# Editing a nanobody against cyanobacterial thioredoxin

The target is thioredoxin from Cyanophyceae, with this sequence: MALIVDEKTFVPEVLDASTPVLVNFWAPWCGLCRLVSPMLNRLNVESEEAIKLVSINADDNLRLANTYRLTSLPTIMVFRHGQVIYRLDEFKTHDELRNSIHELHTTLLSQYALSYGYSI

Its site combines a helical face (D95, E96, N99, S100, H102 to L104, T106, T107, S110), a strand (I85 to L88) and loop residues T71, D89 and E90.

The starting binder is this nanobody: EVQLLESGGGLVQPGGSLRLSCAASGRTDSGNAMGWFRQAPGKGREFVATIVWSSGRTYYGDSVKGRFTISRDNSKNTAYLQMNSLRAEDTAVYYCAALGPGTLSIYTPERYDYWGQGTQVTVSS

Modelled complex:
Amino acid sequence: MALIVDEKTFVPEVLDASTPVLVNFWAPWCGLCRLVSPMLNRLNVESEEAIKLVSINADDNLRLANTYRLTSLPTIMVFRHGQVIYRLDEFKTHDELRNSIHELHTTLLSQYALSYGYSI
Amino acid sequence: EVQLLESGGGLVQPGGSLRLSCAASGRTDSGNAMGWFRQAPGKGREFVATIVWSSGRTYYGDSVKGRFTISRDNSKNTAYLQMNSLRAEDTAVYYCAALGPGTLSIYTPERYDYWGQGTQVTVSS
């Protein structure tokens, strides 16, 4: 399950984290956002928790929403060493969301399967 | 810097075929995906197809699924769009584009950092 983060916990839980952090920005009014949690839970299991999952309600964290220039929801960001290394947003349909998250999933497992052990 | 060189457009009869090519030059890391968008007069850019470099997976817009096939030749850093069973509504300028690093929003034209010049495809009897 994703860790719920707010402006008070963002620095220690996201920017200072020792692992890559996948951040899901959402809001209660966002219909597509309801689809994201199941997709991301699969990544958490498959990565054996080497990728930290974080959930941030954008309506309750307007400073963070402004800092990262959120223009649409859901917005998915991956942080590594305090920097955004992936940003996915502007989804129009369920299929667009699913396919883009699937590609992110594959990419992260490929990159961080190397981090769990030796691989070619 | 990546430069995209497109070719293959033209005039074709309904039911015909065309093959578009897009060669990437410059830096060898052309981002995460390469594909095509198209723009008919008075309309926005429509997603046509993309191929993701790392996975090799292909994605198609609903209007072209089953008729168009995207592929690539990694040795030439080139993508191809085979367009079969062409219809009048396929008439548009086709733009090759490369998805920048740091995103996998494969359907979002604003996330594609590199664009070709566009090539006209006209389907007319």

All structures here are computed, and every verdict on binding is a prediction drawn from them, not a measurement. Each design is made from the best one so far, called the parent. Numbering is sequential along each chain, and residues belong to the binder unless marked as the target's.

## Design 1

Q: Is S to F at position 54, in CDR2, predicted to increase binding, decrease it or leave it unchanged?

A: Increase it. S54 only grazes target T107, whereas F54 rests against target T106 and S110. The ring probably covers helix surface that serine cannot reach. This design becomes the parent.

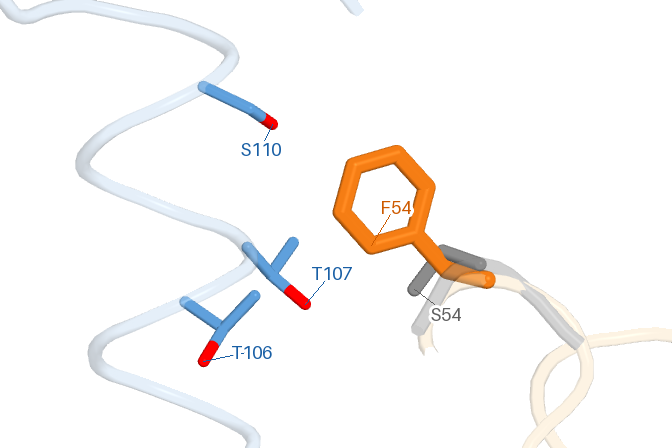
S to F at position 54, with the old side chain gray, the new one orange, and target T106, T107 and S110 blue. Here and below, any dashes link polar atoms that lie close in one sampled model; only those that persist from model to model count as bonds in the text.

## Design 2

Q: With R to S at position 57 in CDR2 and R to H at position 111 in CDR3, where does the design stand against the parent?

A: Far behind in predicted binding. In the parent, R57 forms a salt bridge with target E103, and R111 with target D89. The variant cannot be placed reliably. Losing those charge pairs may matter, but neither edit is isolated.

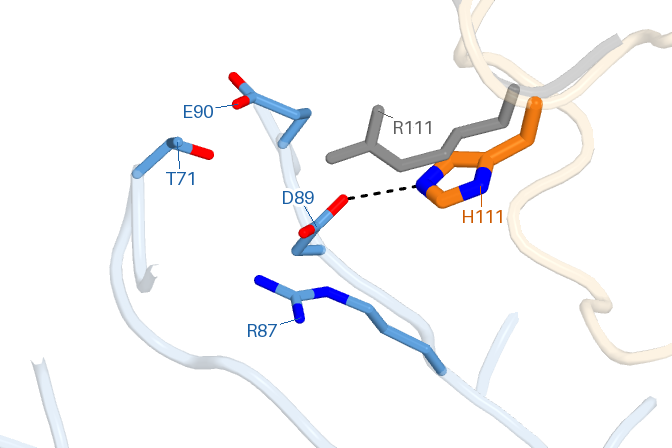
R to H at position 111, beside target T71, R87, D89 and E90.

## Design 3

Q: Which is expected to bind more tightly, the parent or a design with G to D at position 102 in CDR3?

A: The parent, by far. G102 hydrogen-bonds backbone to backbone with target R87, and the variant has no dependable pose. So close to the strand, a charged side chain may be hard to accommodate.

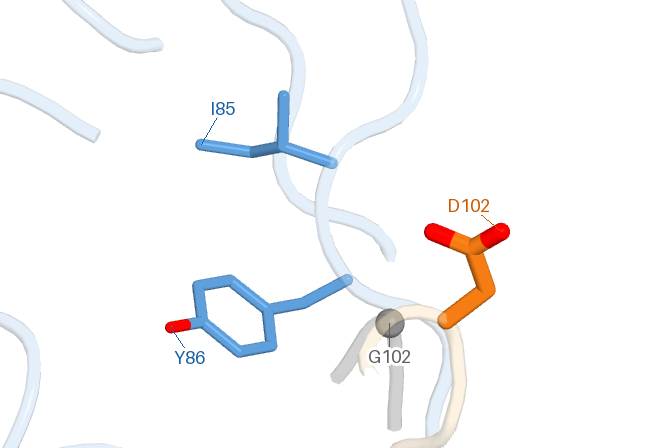
G to D at position 102, laid onto the parent's pose, with target I85 and Y86.

## Design 4

Q: How does Y to T at position 59, in CDR2, affect predicted binding?

A: It decreases sharply. Y59 lies against target N99 and E103 and hydrogen-bonds to the latter. Threonine is probably too short to do the same, though the variant's placement is uncertain.

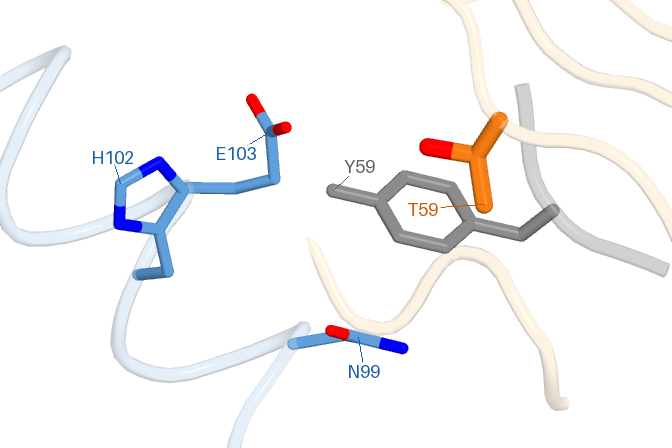
Y to T at position 59, near target N99, H102 and E103.

## Design 5

Q: Where do G to D at position 31, in CDR1, and R to S at position 57 leave the design relative to the parent?

A: Far behind, by prediction. Unlike G31, D31 engages the target, hydrogen-bonding to its Y86 and Q111. S57 hydrogen-bonds to target E103 but lacks arginine's salt bridge and its bonds to target H102 and T106. Binder F54, L104 and S105 also lose contacts, suggesting a wider disturbance that outweighs the gains.

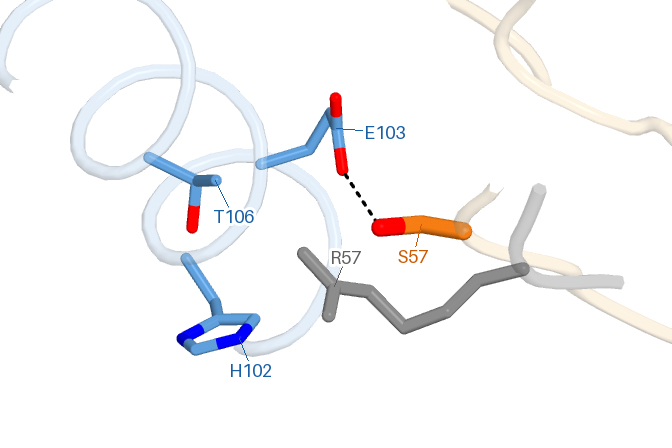
R to S at position 57, with target H102, E103 and T106.

## Design 6

Q: Compare V to H at position 52, in CDR2, with the parent: which is predicted to bind more tightly?

A: The parent, by a wide margin. V52 sits against target E103, which binder S55, R57 and Y59 also hold. No reliable pose emerges with histidine, whose larger ring may crowd this cluster.

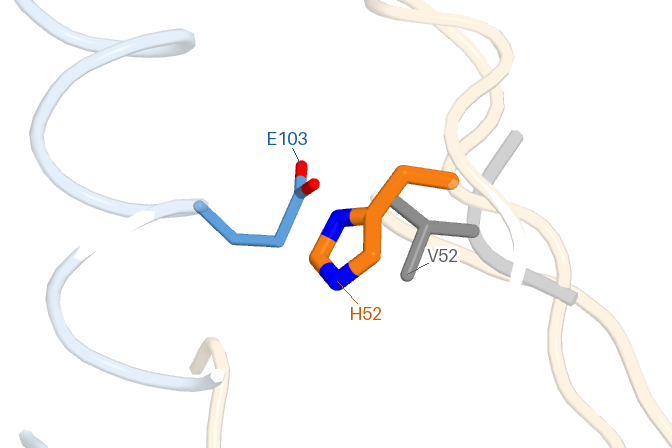
V to H at position 52, beside target E103.

## Design 7

Q: What do W to V at position 53 in CDR2 and L to F at position 104 in CDR3 do to predicted binding?

A: They increase it. Binder L104 touches target L88, E103 and L104, and its backbone hydrogen-bonds to target S100. F104 keeps all this and adds target Y86 and T107, plausibly filling the space between strand and helix better. Neither residue at position 53 makes steady contact, but that edit could still contribute. Both edits carry forward.

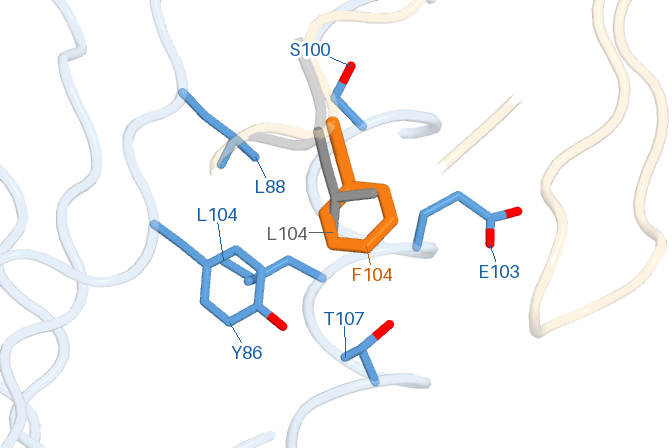
L to F at position 104, among target Y86, L88, S100, E103, L104 and T107.

## Design 8

Q: Does S to R at position 55, in CDR2, put the design ahead of, behind or level with the parent?

A: Far behind in modelled binding. S55 hydrogen-bonds to target E103. R55 forms no salt bridge in its place and merely brushes target T106, to which binder R57 loses its hydrogen bond. Arginine seems too long for this spot.

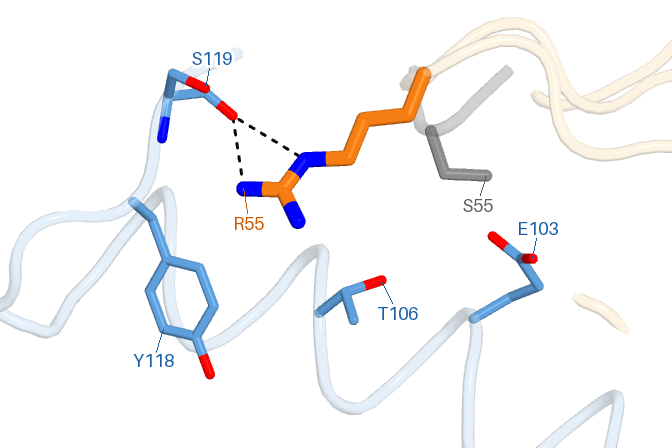
S to R at position 55, with target E103, T106, Y118 and S119.

## Design 9

Q: Which is expected to bind more tightly, the parent or a design with R to K at position 57 and Y to H at position 107 in CDR3?

A: The parent. K57 only skims target H102 and E103, so positive charge alone does not appear to reproduce arginine's bonds. H107 still touches target E96 but loses tyrosine's packing and hydrogen bond with target N99. Either loss could be responsible.

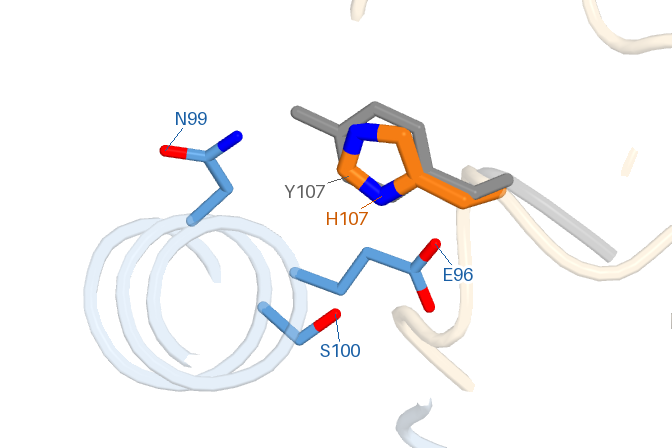
Y to H at position 107, near target E96, N99 and S100.

## Design 10

Q: Does predicted binding rise, fall or hold with F to T at position 104?

A: It falls steeply. F104 spans the target's strand and helix, and a small polar threonine probably leaves that largely hydrophobic space unfilled. The variant has no trustworthy pose to confirm this.

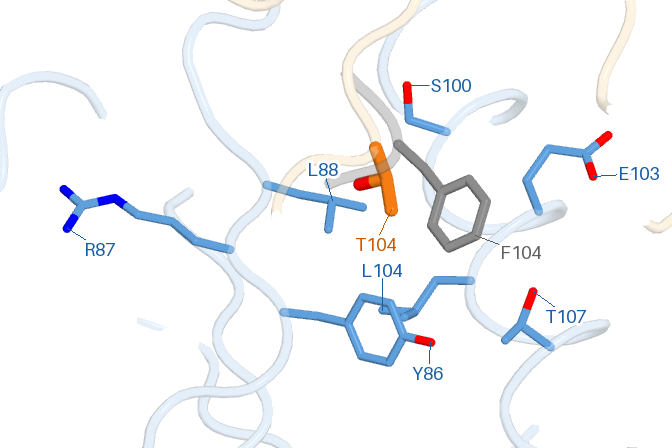
F to T at position 104, laid onto the parent's pose, with target Y86, L88, E103, L104 and T107.

## Design 11

Q: Where does a design with G to Q at position 102 and R to L at position 111 stand against the parent?

A: Far behind in predicted binding. Q102 keeps the backbone bond to target R87 and adds contact with target I85. L111 scarcely reaches target D89 and cannot replace the salt bridge. That loss is a plausible cause, although glutamine may also carry a cost.

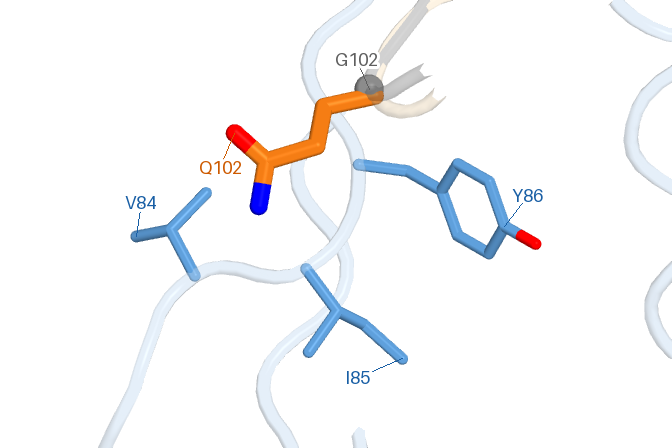
G to Q at position 102, beside target V84, I85 and Y86.

## Design 12

Q: Compare F to Y at position 54 plus G to S at position 102 with the parent: which is modelled to bind more tightly?

A: The parent. Y54 still lies on target T106 and S110, and S102 retains the backbone bond to target R87. The contacts do not explain the drop.

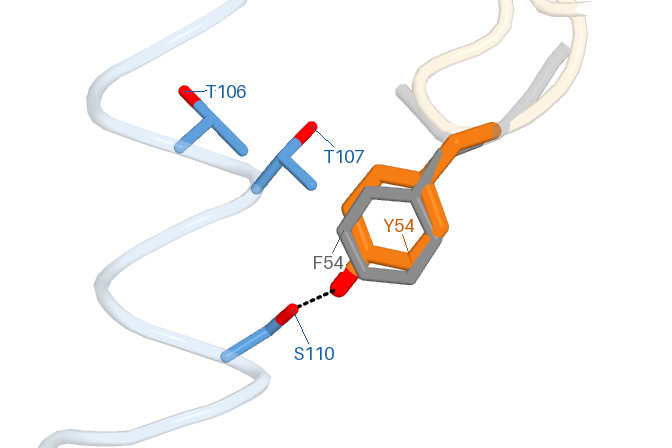
F to Y at position 54, with target T106, T107 and S110.

## Design 13

Q: What is the predicted effect on binding of S to G at position 105, in CDR3?

A: A large decrease. S105 hydrogen-bonds to the backbone of target D89, while the variant finds no convincing placement. Glycine removes the hydroxyl and may also loosen the loop.

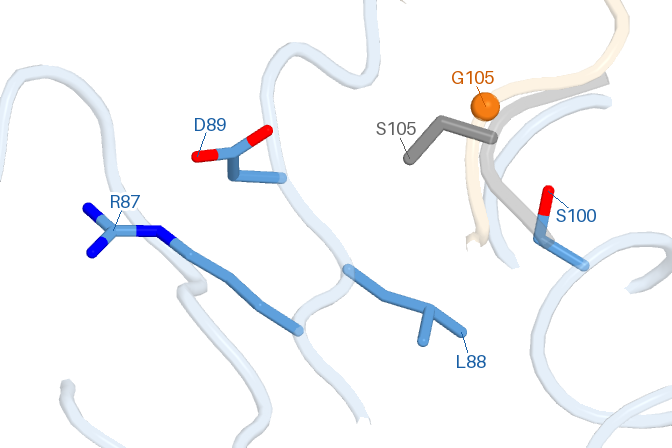
S to G at position 105, laid onto the parent's pose, with target R87, L88, D89 and S100.

## Design 14

Q: Where do R to Y at position 57 and I to S at position 106, in CDR3, place the design relative to the parent?

A: Far behind, as computed. Y57 touches target N99 and E103 and hydrogen-bonds to target H102, but the salt bridge is gone. I106 grazes target S100, whereas S106 bonds to target E90. Y59 and Y107 gain contacts, while F54 leaves target S110, Y59 stops packing against target E103, and F104 loses its bond to target S100. The binder appears to shift into a poorer fit.

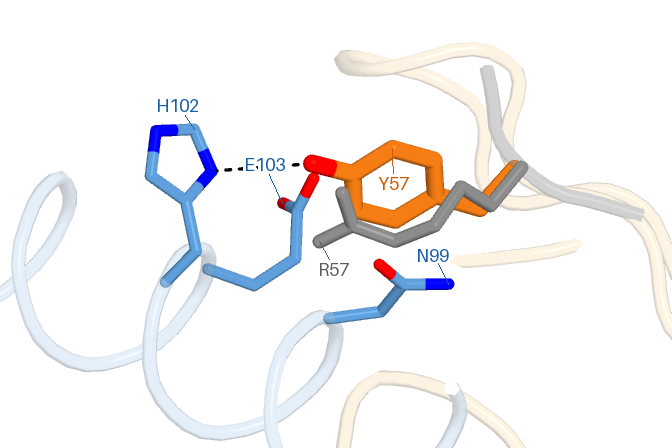
R to Y at position 57, with the parent laid onto the new pose, near target N99, H102 and E103.

## Design 15

Q: Which is predicted to bind more tightly, the parent or a design with R to N at position 57?

A: Neither; they look about equivalent. N57 gives up the salt bridge and the bonds to target H102 and T106, but packs against and hydrogen-bonds to target E103. That may compensate, so a charge here seems dispensable. The parent keeps R57.

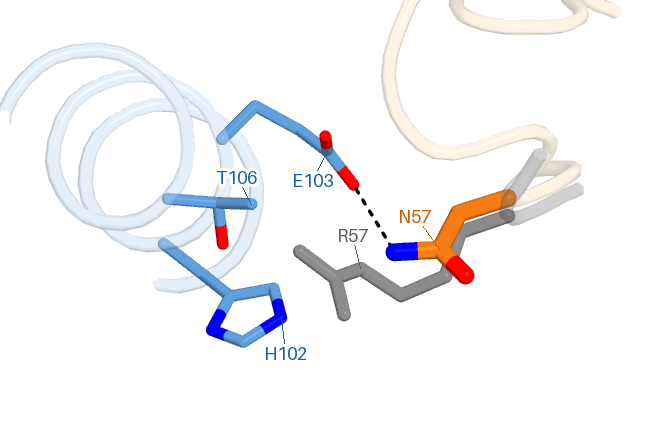
R to N at position 57, beside target H102, E103 and T106.

## Design 16

Q: How do F to L at position 54 and T to N at position 103, in CDR3, change predicted binding?

A: They decrease it. L54 keeps contact with target T106 but trades target S110 for T107. N103, like threonine, hydrogen-bonds to the backbone of target R87. Losing the flat ring may be the cost, but the edits are not separated.

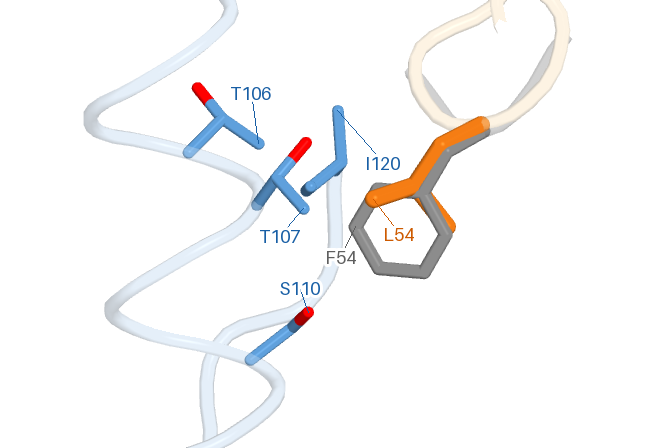
F to L at position 54, with target T106, T107, S110 and I120.

## Design 17

Q: With T to M at position 103 and I to L at position 106, where does the design stand against the parent?

A: Ahead in predicted binding. M103 exchanges a hydrogen bond to the backbone of target R87 for packing against that residue, and L106 settles onto target S100, which isoleucine hardly reaches. New hydrogen bonds join F104 to target R87 through their backbones, S105 to target D89, and R111 to target T71. CDR3 seems better seated, though neither edit can be credited alone. Both are kept.

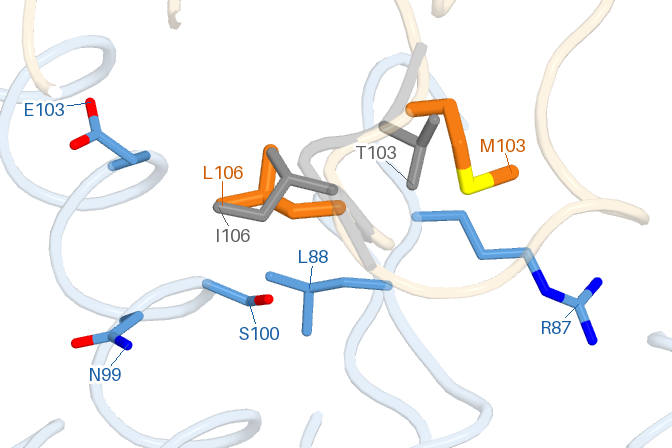
T to M at position 103 and I to L at position 106, with target R87, L88, N99, S100 and E103.

## What the predictions favor

The best overall is design 17: EVQLLESGGGLVQPGGSLRLSCAASGRTDSGNAMGWFRQAPGKGREFVATIVVFSGRTYYGDSVKGRFTISRDNSKNTAYLQMNSLRAEDTAVYYCAALGPGMFSLYTPERYDYWGQGTQVTVSS

It carries V53, F54, M103, F104 and L106. Its interface is modelled with confidence, and it is predicted to bind far better than the starting nanobody.

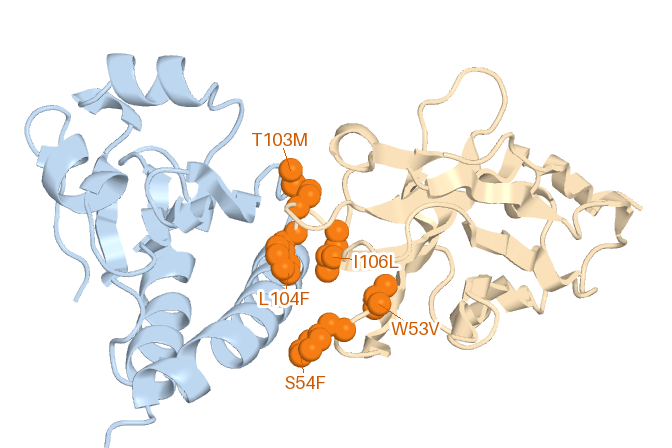
The final complex, with the target pale blue, the binder pale orange and the side chains that differ from the start as orange spheres.

Along the helix, the predictions favor surrounding target E103 with compact V52 and hydrogen-bond donors: small S55, long Y59, and arginine or asparagine at position 57. Aromatic rings flank this cluster, with F54 on target T106 and S110, and Y107 on target E96 and N99.

Between helix and strand, they favor a large hydrophobic ring at position 104, accompanied by nonpolar M103 and L106. Along the strand and its adjoining loop, they favor glycine at position 102, a hydroxyl at 105, and arginine at 111 facing target D89 and E90.

They argue against added bulk at positions 52 and 55, aspartate at 102, and smaller side chains at 59, 104 and 105. New contacts gained at the expense of this core tend to leave predicted binding weaker.